# Fitting a nanobody loop to an ArsR family regulator

A phenylalanine sits in a loop of a bacterial ArsR family DNA-binding transcriptional regulator, flanked by a proline and an alanine. Together with a nearby helix, that loop formed the target site for a series of nanobody mutants.

Target sequence: MGSAMGSDVLDLTFAALADPTRRAMLARLASGEATVNELAEPFALSQPAISKHLKVLERAGLISRSRAAQTRPCRLEAARLQEVAQWVAPYRALWEDSFDRLDALLQSTQPATTTSTPTPKGKRHVRKP

Starting nanobody: EVQLVESGGGVVQPGGSLRLSCAASGFTLSDYSMYWYRQAAGIERELIASILSDGSTYYVDSVKGRFTISRDNSENTMYLQMNSLRAEDTGLYYCAKLRFEGVLMPRPPPGAIDVWGQGTLVTVSS

Computed backbone of the complex, before any changes:
């Protein structure tokens, strides 16, 4: 145990993301909050269908709705997306390994050099045009 | 290597007809909502017709009844049949692909298009 996202929350989140319309709604909310009417406008969906999608997203914690304004605009909840990214992160090694492994191998096969160029520190750079 | 290539533009007289083609490669065209846009000189691209992944079609009022969007899934190609052409139809015509697979979006907002064609010029001259 020690996961930032529990199994039930993980299941709700991935179930919510497993719909292309809901993913398109999240993409729109990444550009800014929107009322239900604004969010619905690009889609060929009825108002009840839009509302059902929004309930699924809200239950998964992927969006929230403001209680401070009468229009109750929807907002993307970046914290939940961060948790999804953290869940994915351990698997990145599976597709990044070939470059990272090659880099590590190349660095481990290169002897340390006593003539490496120093990195300048807040200083003069002797570049010419 | 997702690409859209338009063809079929040319010069026609008012009242004439043209058929534009949009050949898609690198993806299955019928999995996405697809669009025709046009751009007159000095004006932003405007949406004129949509064909959604479920086959539904949508048109702006200025072309409704004159233009027909269609697709041939076996050729992975979308078409725009343009009839009763007018001088105001002159412009560069682009096909476009929605970035979200399987989403029914007749009026895509800014940023929802991920692939554009190069455009094909239609000139309606009197």
């Amino acid at each position: 145990m020690g996961s930032a996202m529990g199994s039930d929350v993980l299941d709700l989140t991935f179930a919510a993301l497993a719909d292309p319309t809901r993913r398109a709604m999240l993409a729109r909310l990444a550009s800014g909050e929107a009322t239900v009417n604004e969010l619905a406008e690009p889609f060929a969906l009825s108002q009840p269908a839009i509302s059902k999608h929004l309930k699924v997203l809200e239950r998964a914690g992927l969006i929230s709705r403001s209680r401070a304004a009468q229009t109750r605009p929807c907002r993307l909840e970046a914290a939940r997306l961060q948790e999804v990214a953290q869940w994915v992160a351990p698997y990145r090694a599976l597709w990044e390994d070939s470059f990272d492994r090659l880099d590590a191998l190349l660095q481990s096969t290169q002897p340390a050099t006593t003539t490496s160029t120093p990195t300048p520190k807040g200083k003069r750079h002797v570049r010419k045009p | 290597e997702v690409q859209l290539v338009e063809s079929g533009g040319g010069v026609v007289q008012p009242g004439g007809s043209l058929r534009l083609s949009c050949a898609a490669s690198g993806f299955t065209l019928s999995d996405y909502s697809m669009y025709w846009y046009r751009q007159a000189a000095g004006i932003e691209r405007e949406l004129i017709a949509s064909i959604l992944s479920d086959g539904s079609t949508y048109y702006v009022d200025s072309v409704k009844g004159r233009f027909t969007i269609s697709r041939d899934n076996s050729e992975n190609t979308m078409y725009l049949q343009m009839n009763s052409l007018r001088a105001e139809d002159t412009g560069l015509y682009y096909c476009a692909k929605l970035r979200f697979e399987g989403v029914l979006m007749p009026r895509p907002p800014p940023g929802a298009i991920d692939v554009w064609g190069q455009g094909t010029l239609v000139t309606v001259s009197s």

Every structure here was computed, and every verdict on binding is a prediction from a modelled interface, not a measurement. Numbering runs sequentially along each chain and follows no antibody scheme.

The starting binder met the target through its third binding loop, CDR3. Its Phe100 lay against the target's helix, Val103 reached both that helix and the target's Phe43, and the residues that followed ran along the target's loop from Glu41 to Ala44. Each mutant was built on the working design, meaning the best so far, and replaced it only if it ranked higher.

1. R107M replaced the binder's Arg107, which formed a salt bridge with the target's Glu41 and a hydrogen bond to its backbone. With methionine present, the binder's hold was predicted to loosen, and the mutation was dropped. No reliable pose emerged. Methionine lacks arginine's charge and side-chain hydrogen bond donors, which the loop, in its starting form, may have relied on.

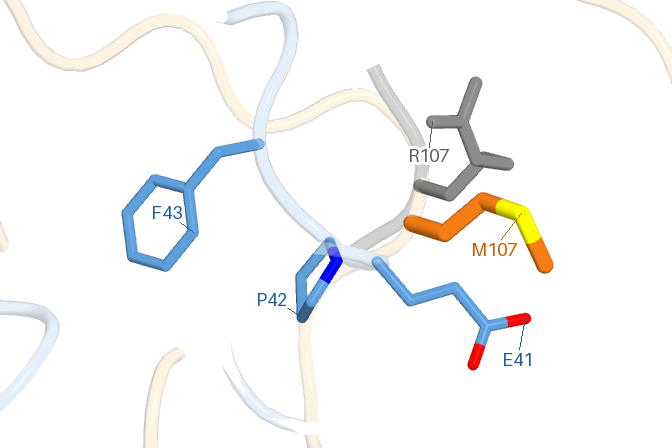
R107M beside the target's Glu41, Pro42 and Phe43, with the old side chain in gray, the new one in orange and target residues in blue. The close-ups each come from a single predicted structure, whose polar contacts are dashed; the description keeps to bonds found in a majority of the models.

2. V103I added a carbon to the binder's Val103, which nestled among the target's Pro20, Ala24 and Phe43. Grafting it onto the working design greatly weakened the predicted grip, so valine stayed. The mutant could not be placed with confidence, but a plausible reading is that valine already filled the available space.

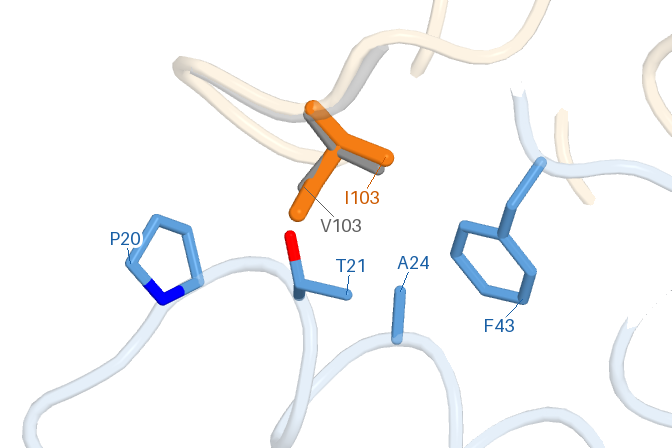
V103I laid onto the earlier design's pose, with the target's Pro20, Thr21, Ala24 and Phe43.

3. V103I+P109S paired the same isoleucine with a serine in place of the binder's Pro109, which rested on the target's Pro42. The pair appeared to impair modelled binding severely and was discarded. Again the pose was uncertain. Since V103I had done comparable harm alone, this said little about serine.

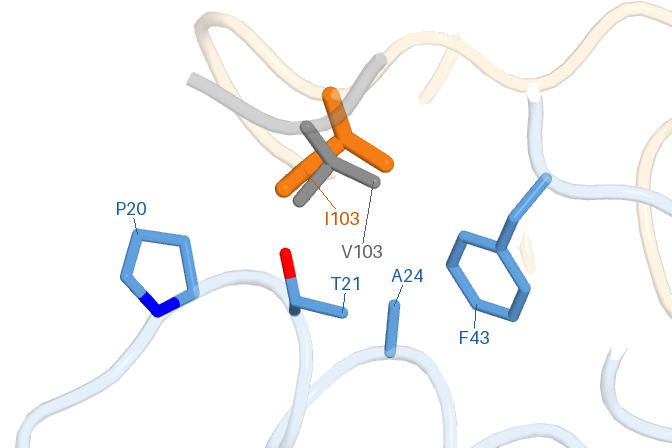
V103I among the target's Pro20, Thr21, Ala24 and Phe43.

4. P106R exchanged the binder's Pro106, which lay against the target's Phe43 and Ala44, for arginine. With this mutation in place, the hold was predicted to tighten, and it entered the working design. Arg106 hydrogen-bonded to the backbone of the target's Glu41 and Phe43, while its own backbone paired with that of Pro42. Proline has no backbone NH to donate, so restoring one probably helped. Nearby contacts shifted too: the binder's Pro109 moved from the target's Pro42 to Arg28, and Arg107 kept its salt bridge but lost its bond to the Glu41 backbone.

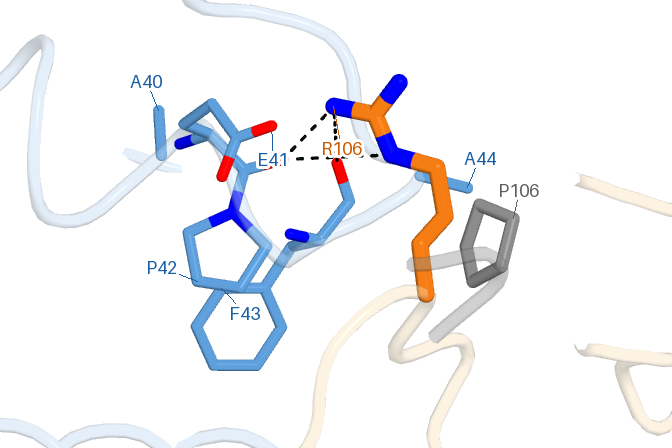
P106R alongside the target's Ala40 through Ala44.

5. R107V put a small, branched side chain in place of the binder's Arg107, still the charged partner of the target's Glu41. Adding it left the predicted grip about the same, and it was not adopted. Val107 leaned on the target's Pro42 and made a backbone hydrogen bond with it. With proline gone from position 106, the salt bridge seemed dispensable.

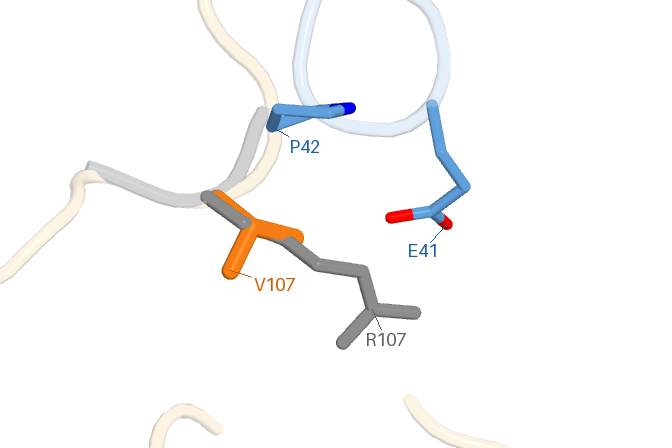
R107V next to the target's Glu41 and Pro42.

6. Y58K+L104I changed two binder residues at the target's Ala44: Tyr58, in CDR2, touched it, and Leu104 shared a backbone hydrogen bond with it. Together they appeared to weaken computed binding sharply, and neither was kept. No trustworthy pose was available. Losing the aromatic ring or adding a branch close to the bonded backbone could have mattered, but the effects could not be separated.

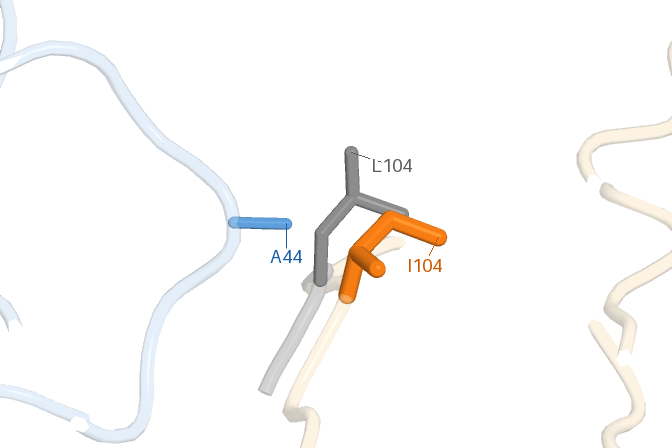
L104I beside the target's Ala44.

7. A112F placed a large aromatic ring at the binder's Ala112, which had no steady contact with the target. Provided phenylalanine was there, the hold was expected to tighten, and the mutation was carried forward. Phe112 settled against Ala24, Ala27 and Arg28 on the target's helix. Small alanines leave room for a ring to lie close, and arginine's stem offers more nonpolar surface, so burying this patch likely explained the gain. The binder's Met105 and Pro109 also regained the target's Pro42, while a few helix contacts elsewhere were lost.

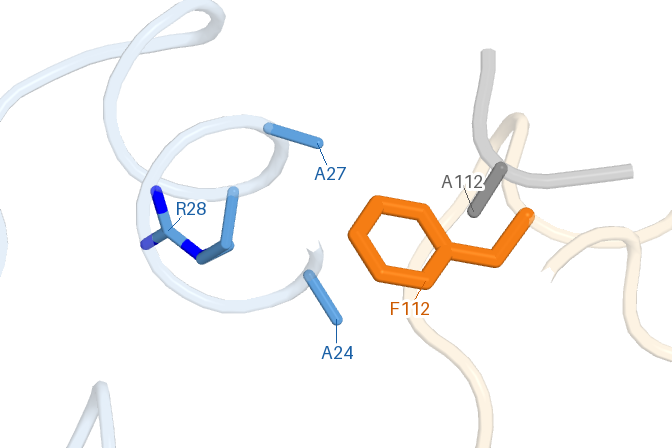
A112F with the target's Ala24, Ala27 and Arg28.

8. F112Y added a hydroxyl to that ring, where it covered the target's Ala24, Ala27 and Arg28. Grafting it onto the working design loosened the modelled grip considerably, so phenylalanine remained. Tyr112 hydrogen-bonded to the backbone of Ala24 and Arg28 but kept its packing only with Arg28, which the binder's Pro109 no longer touched. The new polar bonds were apparently a poor trade for a close nonpolar fit.

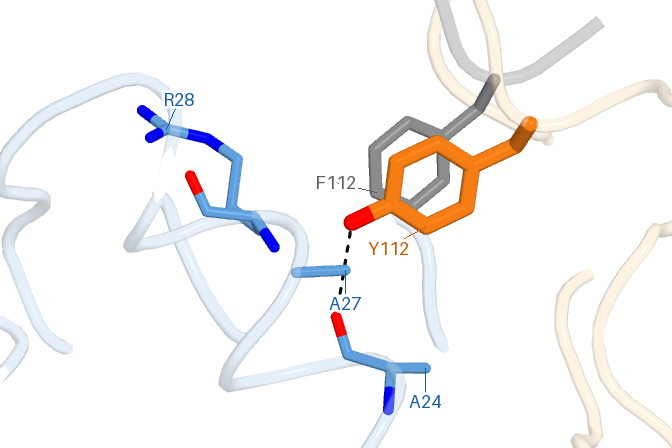
F112Y at the target's Ala24, Ala27 and Arg28.

9. L52R+P109D introduced charges at the binder's Leu52, a CDR2 residue that grazed the target's Ala44, and Pro109, which touched the target's Arg28 and Pro42. The combination appeared to damage predicted binding badly and was set aside. Without a dependable pose, the cause stayed unclear. Aspartate near Arg28 might look attractive, but any such benefit did not offset the costs of this pair.

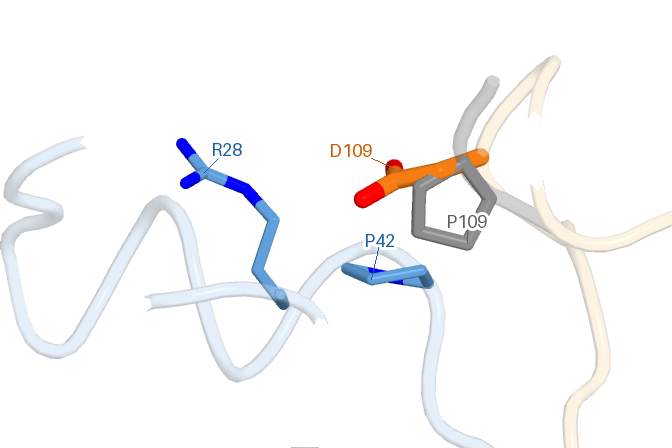
P109D near the target's Arg28 and Pro42.

10. L104N put a polar side chain on the binder's residue 104, whose backbone bonded to the target's Ala44. With asparagine present, the hold was predicted to slacken, and leucine was retained. The backbone bond survived, although the binder's Phe112 lost contact with the target's Ala24. Leucine may have helped shape the loop in a way asparagine could not.

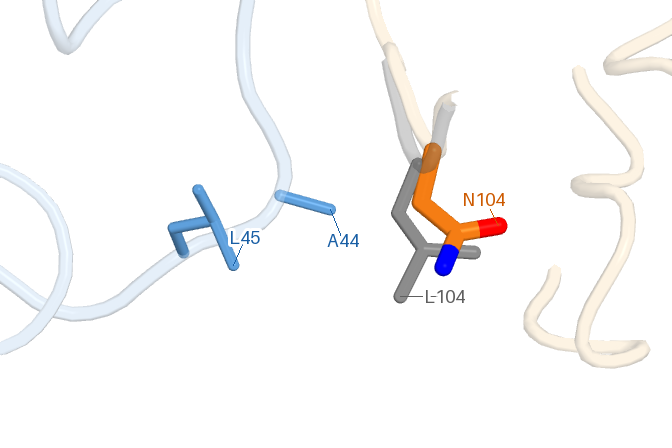
L104N beside the target's Ala44 and Leu45.

11. R106K+R107S replaced neighbouring binder arginines. Arg106 hydrogen-bonded to the backbone of the target's Glu41, Arg107 formed a salt bridge with its side chain, and both now paired with the Pro42 backbone. Introducing the two mutations improved the predicted grip, and both joined the working design. Lys106 and Ser107 gave up the Glu41 interactions but kept the backbone bonds to Pro42, and Lys106 lay against the target's Phe43. This suggested that backbone pairing mattered more than charge pairing, though neither mutation could be credited alone.

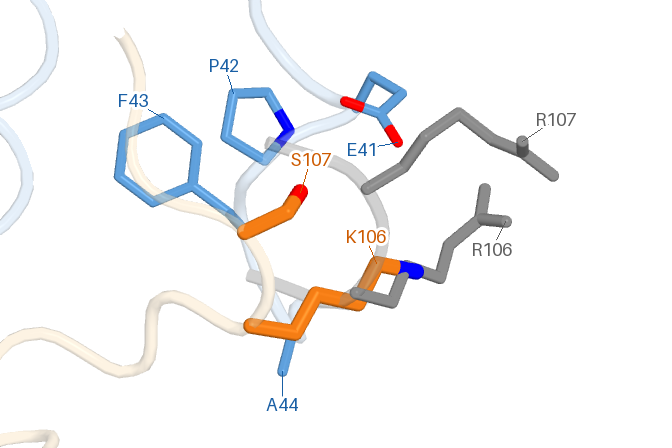
R106K+R107S along the target's Glu41, Pro42, Phe43 and Ala44.

12. L104N was tried on the updated working design, where the binder's Leu104 still bonded through its backbone to the target's Ala44. It again appeared to impair modelled binding and was left out. That bond persisted and no other contact was lost, so the contacts did not explain the result. A penalty in both backgrounds pointed to a role for the leucine side chain itself.

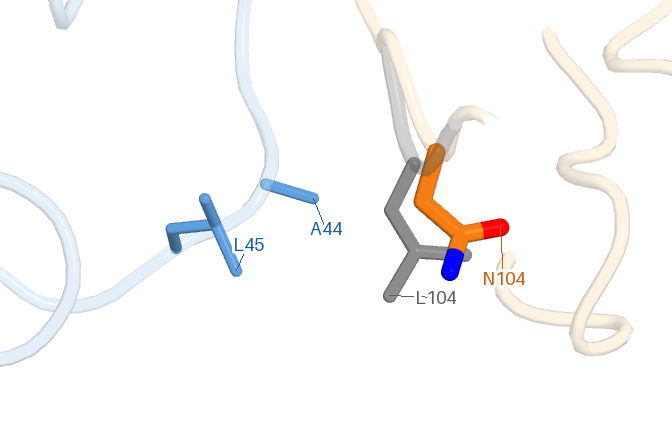
L104N with the target's Ala44 and Leu45.

13. S107L enlarged the binder's Ser107, whose backbone paired with the target's Pro42. With leucine there, the hold was predicted to stay much as it was, so serine remained. Leu107 preserved the backbone bond and also touched the target's Glu41. As with valine earlier, the side chain seemed to matter little once the backbones were paired.

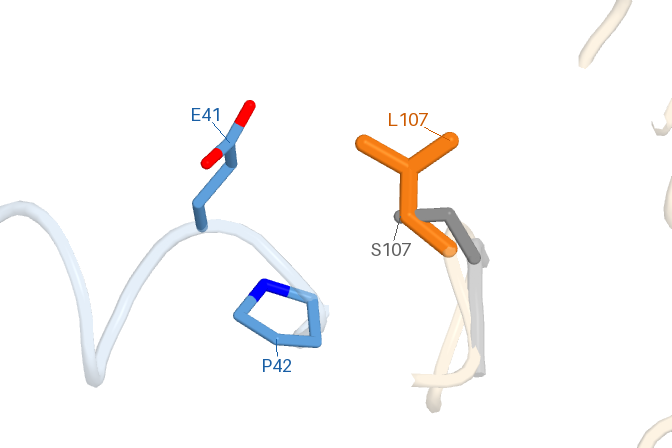
S107L next to the target's Glu41 and Pro42.

14. K106P returned proline to binder position 106, where lysine bonded to the backbone of the target's Pro42 and rested on Phe43. Grafting it onto the working design loosened the computed grip drastically, and lysine was kept. Pro106 touched the target's Phe43 and Ala44, but neither it nor Ser107 bonded to Pro42, and the binder's Tyr58 lost Ala44. This supported the idea that a free backbone NH at 106 held the neighbouring stretch in register.

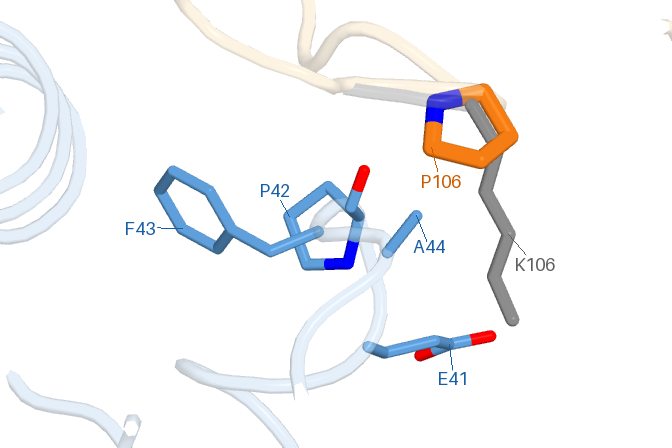
K106P alongside the target's Glu41 through Ala44.

15. G102I+F112W added bulk at the binder's Gly102, which only brushed the target's Pro20, and Phe112, which covered the target's Ala24, Ala27 and Arg28. The pair appeared to reduce predicted binding steeply and was not retained. Ile102 pressed on Pro20 and Trp112 reached the same helix residues as before, while the binder's Pro109 lost the target's Pro42. Either the loss of glycine's flexibility or the larger ring could have strained the loop.

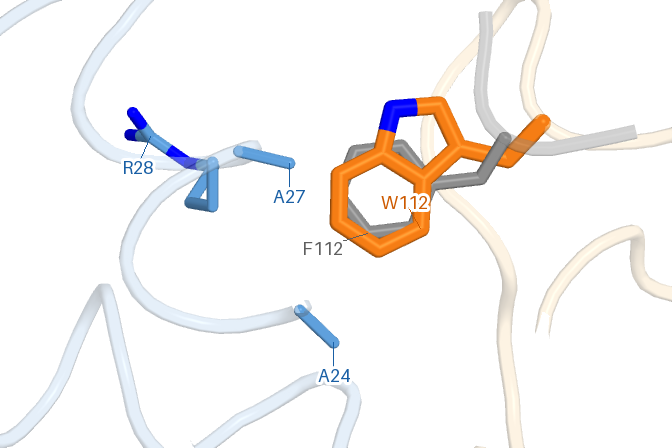
F112W with the target's Ala24, Ala27 and Arg28.

16. F100R+S107Y altered the binder's Phe100, which lay on the target's Ala24 and Ala27, and Ser107, a backbone partner of the target's Pro42. With both present, the hold was expected to loosen, and the working design stood. Tyr107 kept the backbone bond and leaned on Glu41 and Pro42. Arg100 touched the target's Arg23 and Ala24, bringing positive charges close together. Repulsion from Arg23 was a plausible cause, though F100R was never tested alone.

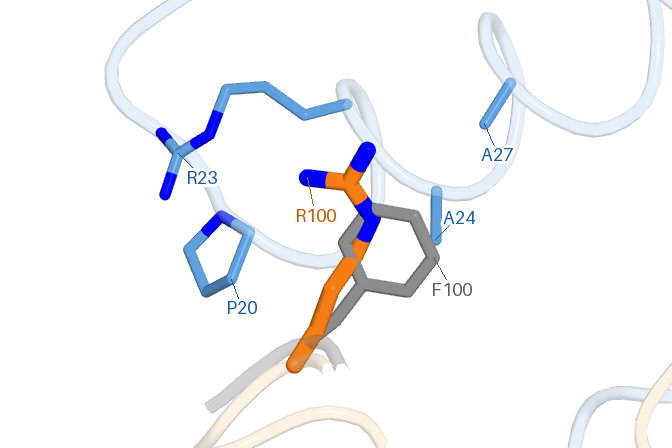
F100R among the target's Pro20, Arg23, Ala24 and Ala27.

17. Y58V shortened the binder's Tyr58, which touched the target's Ala44. Making this swap left the predicted grip essentially unchanged, and tyrosine stayed. Val58 had no consistent target contact, suggesting that the ring contributed little. Its loss alone was therefore an unlikely explanation for the Y58K+L104I result.

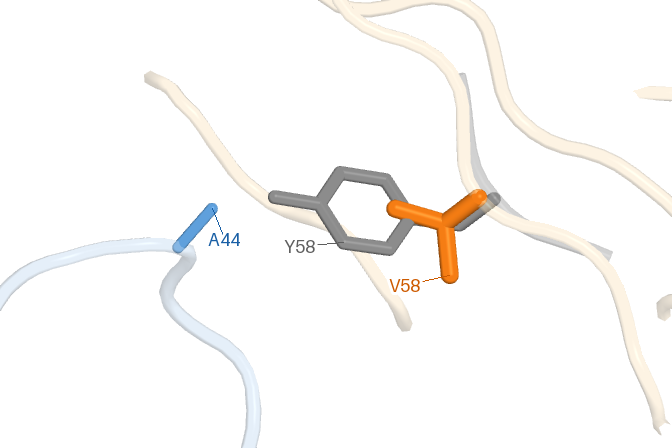
Y58V near the target's Ala44.

The best design overall was mutant 11, which differed from the start by P106K+R107S+A112F. It ranked far above the start in predicted binding, and its interface was modelled with moderate confidence.

Final nanobody: EVQLVESGGGVVQPGGSLRLSCAASGFTLSDYSMYWYRQAAGIERELIASILSDGSTYYVDSVKGRFTISRDNSENTMYLQMNSLRAEDTGLYYCAKLRFEGVLMKSPPPGFIDVWGQGTLVTVSS

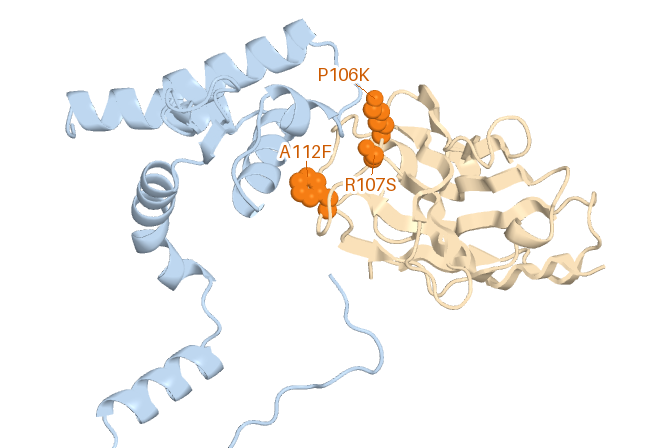
The final complex, with the target in pale blue, the binder in pale orange and the side chains that differ from the start as orange spheres.

On the target's helix, the predictions favored closely fitted nonpolar side chains: the binder's Phe112 over Ala24, Ala27 and Arg28, its Phe100 on the same alanines, and its Val103 between Pro20, Ala24 and the loop's Phe43. Even small additions, isoleucine at 103 or tyrosine at 112, carried large predicted costs. Arginine at 100, isoleucine at 102, tryptophan at 112 and replacements for Pro109 also deserve caution, although each was seen only in a double mutant.

Along the target's loop, the predictions favored backbone pairing, from binder residue 104 to Ala44 and from 106 and 107 to Pro42, with the binder's Met105 resting on Pro42 and Phe43. That meant keeping leucine at 104 and using lysine or arginine at 106, where proline is the residue to avoid. With the backbones paired, a small serine was enough at 107, and no salt bridge to the target's Glu41 seemed necessary.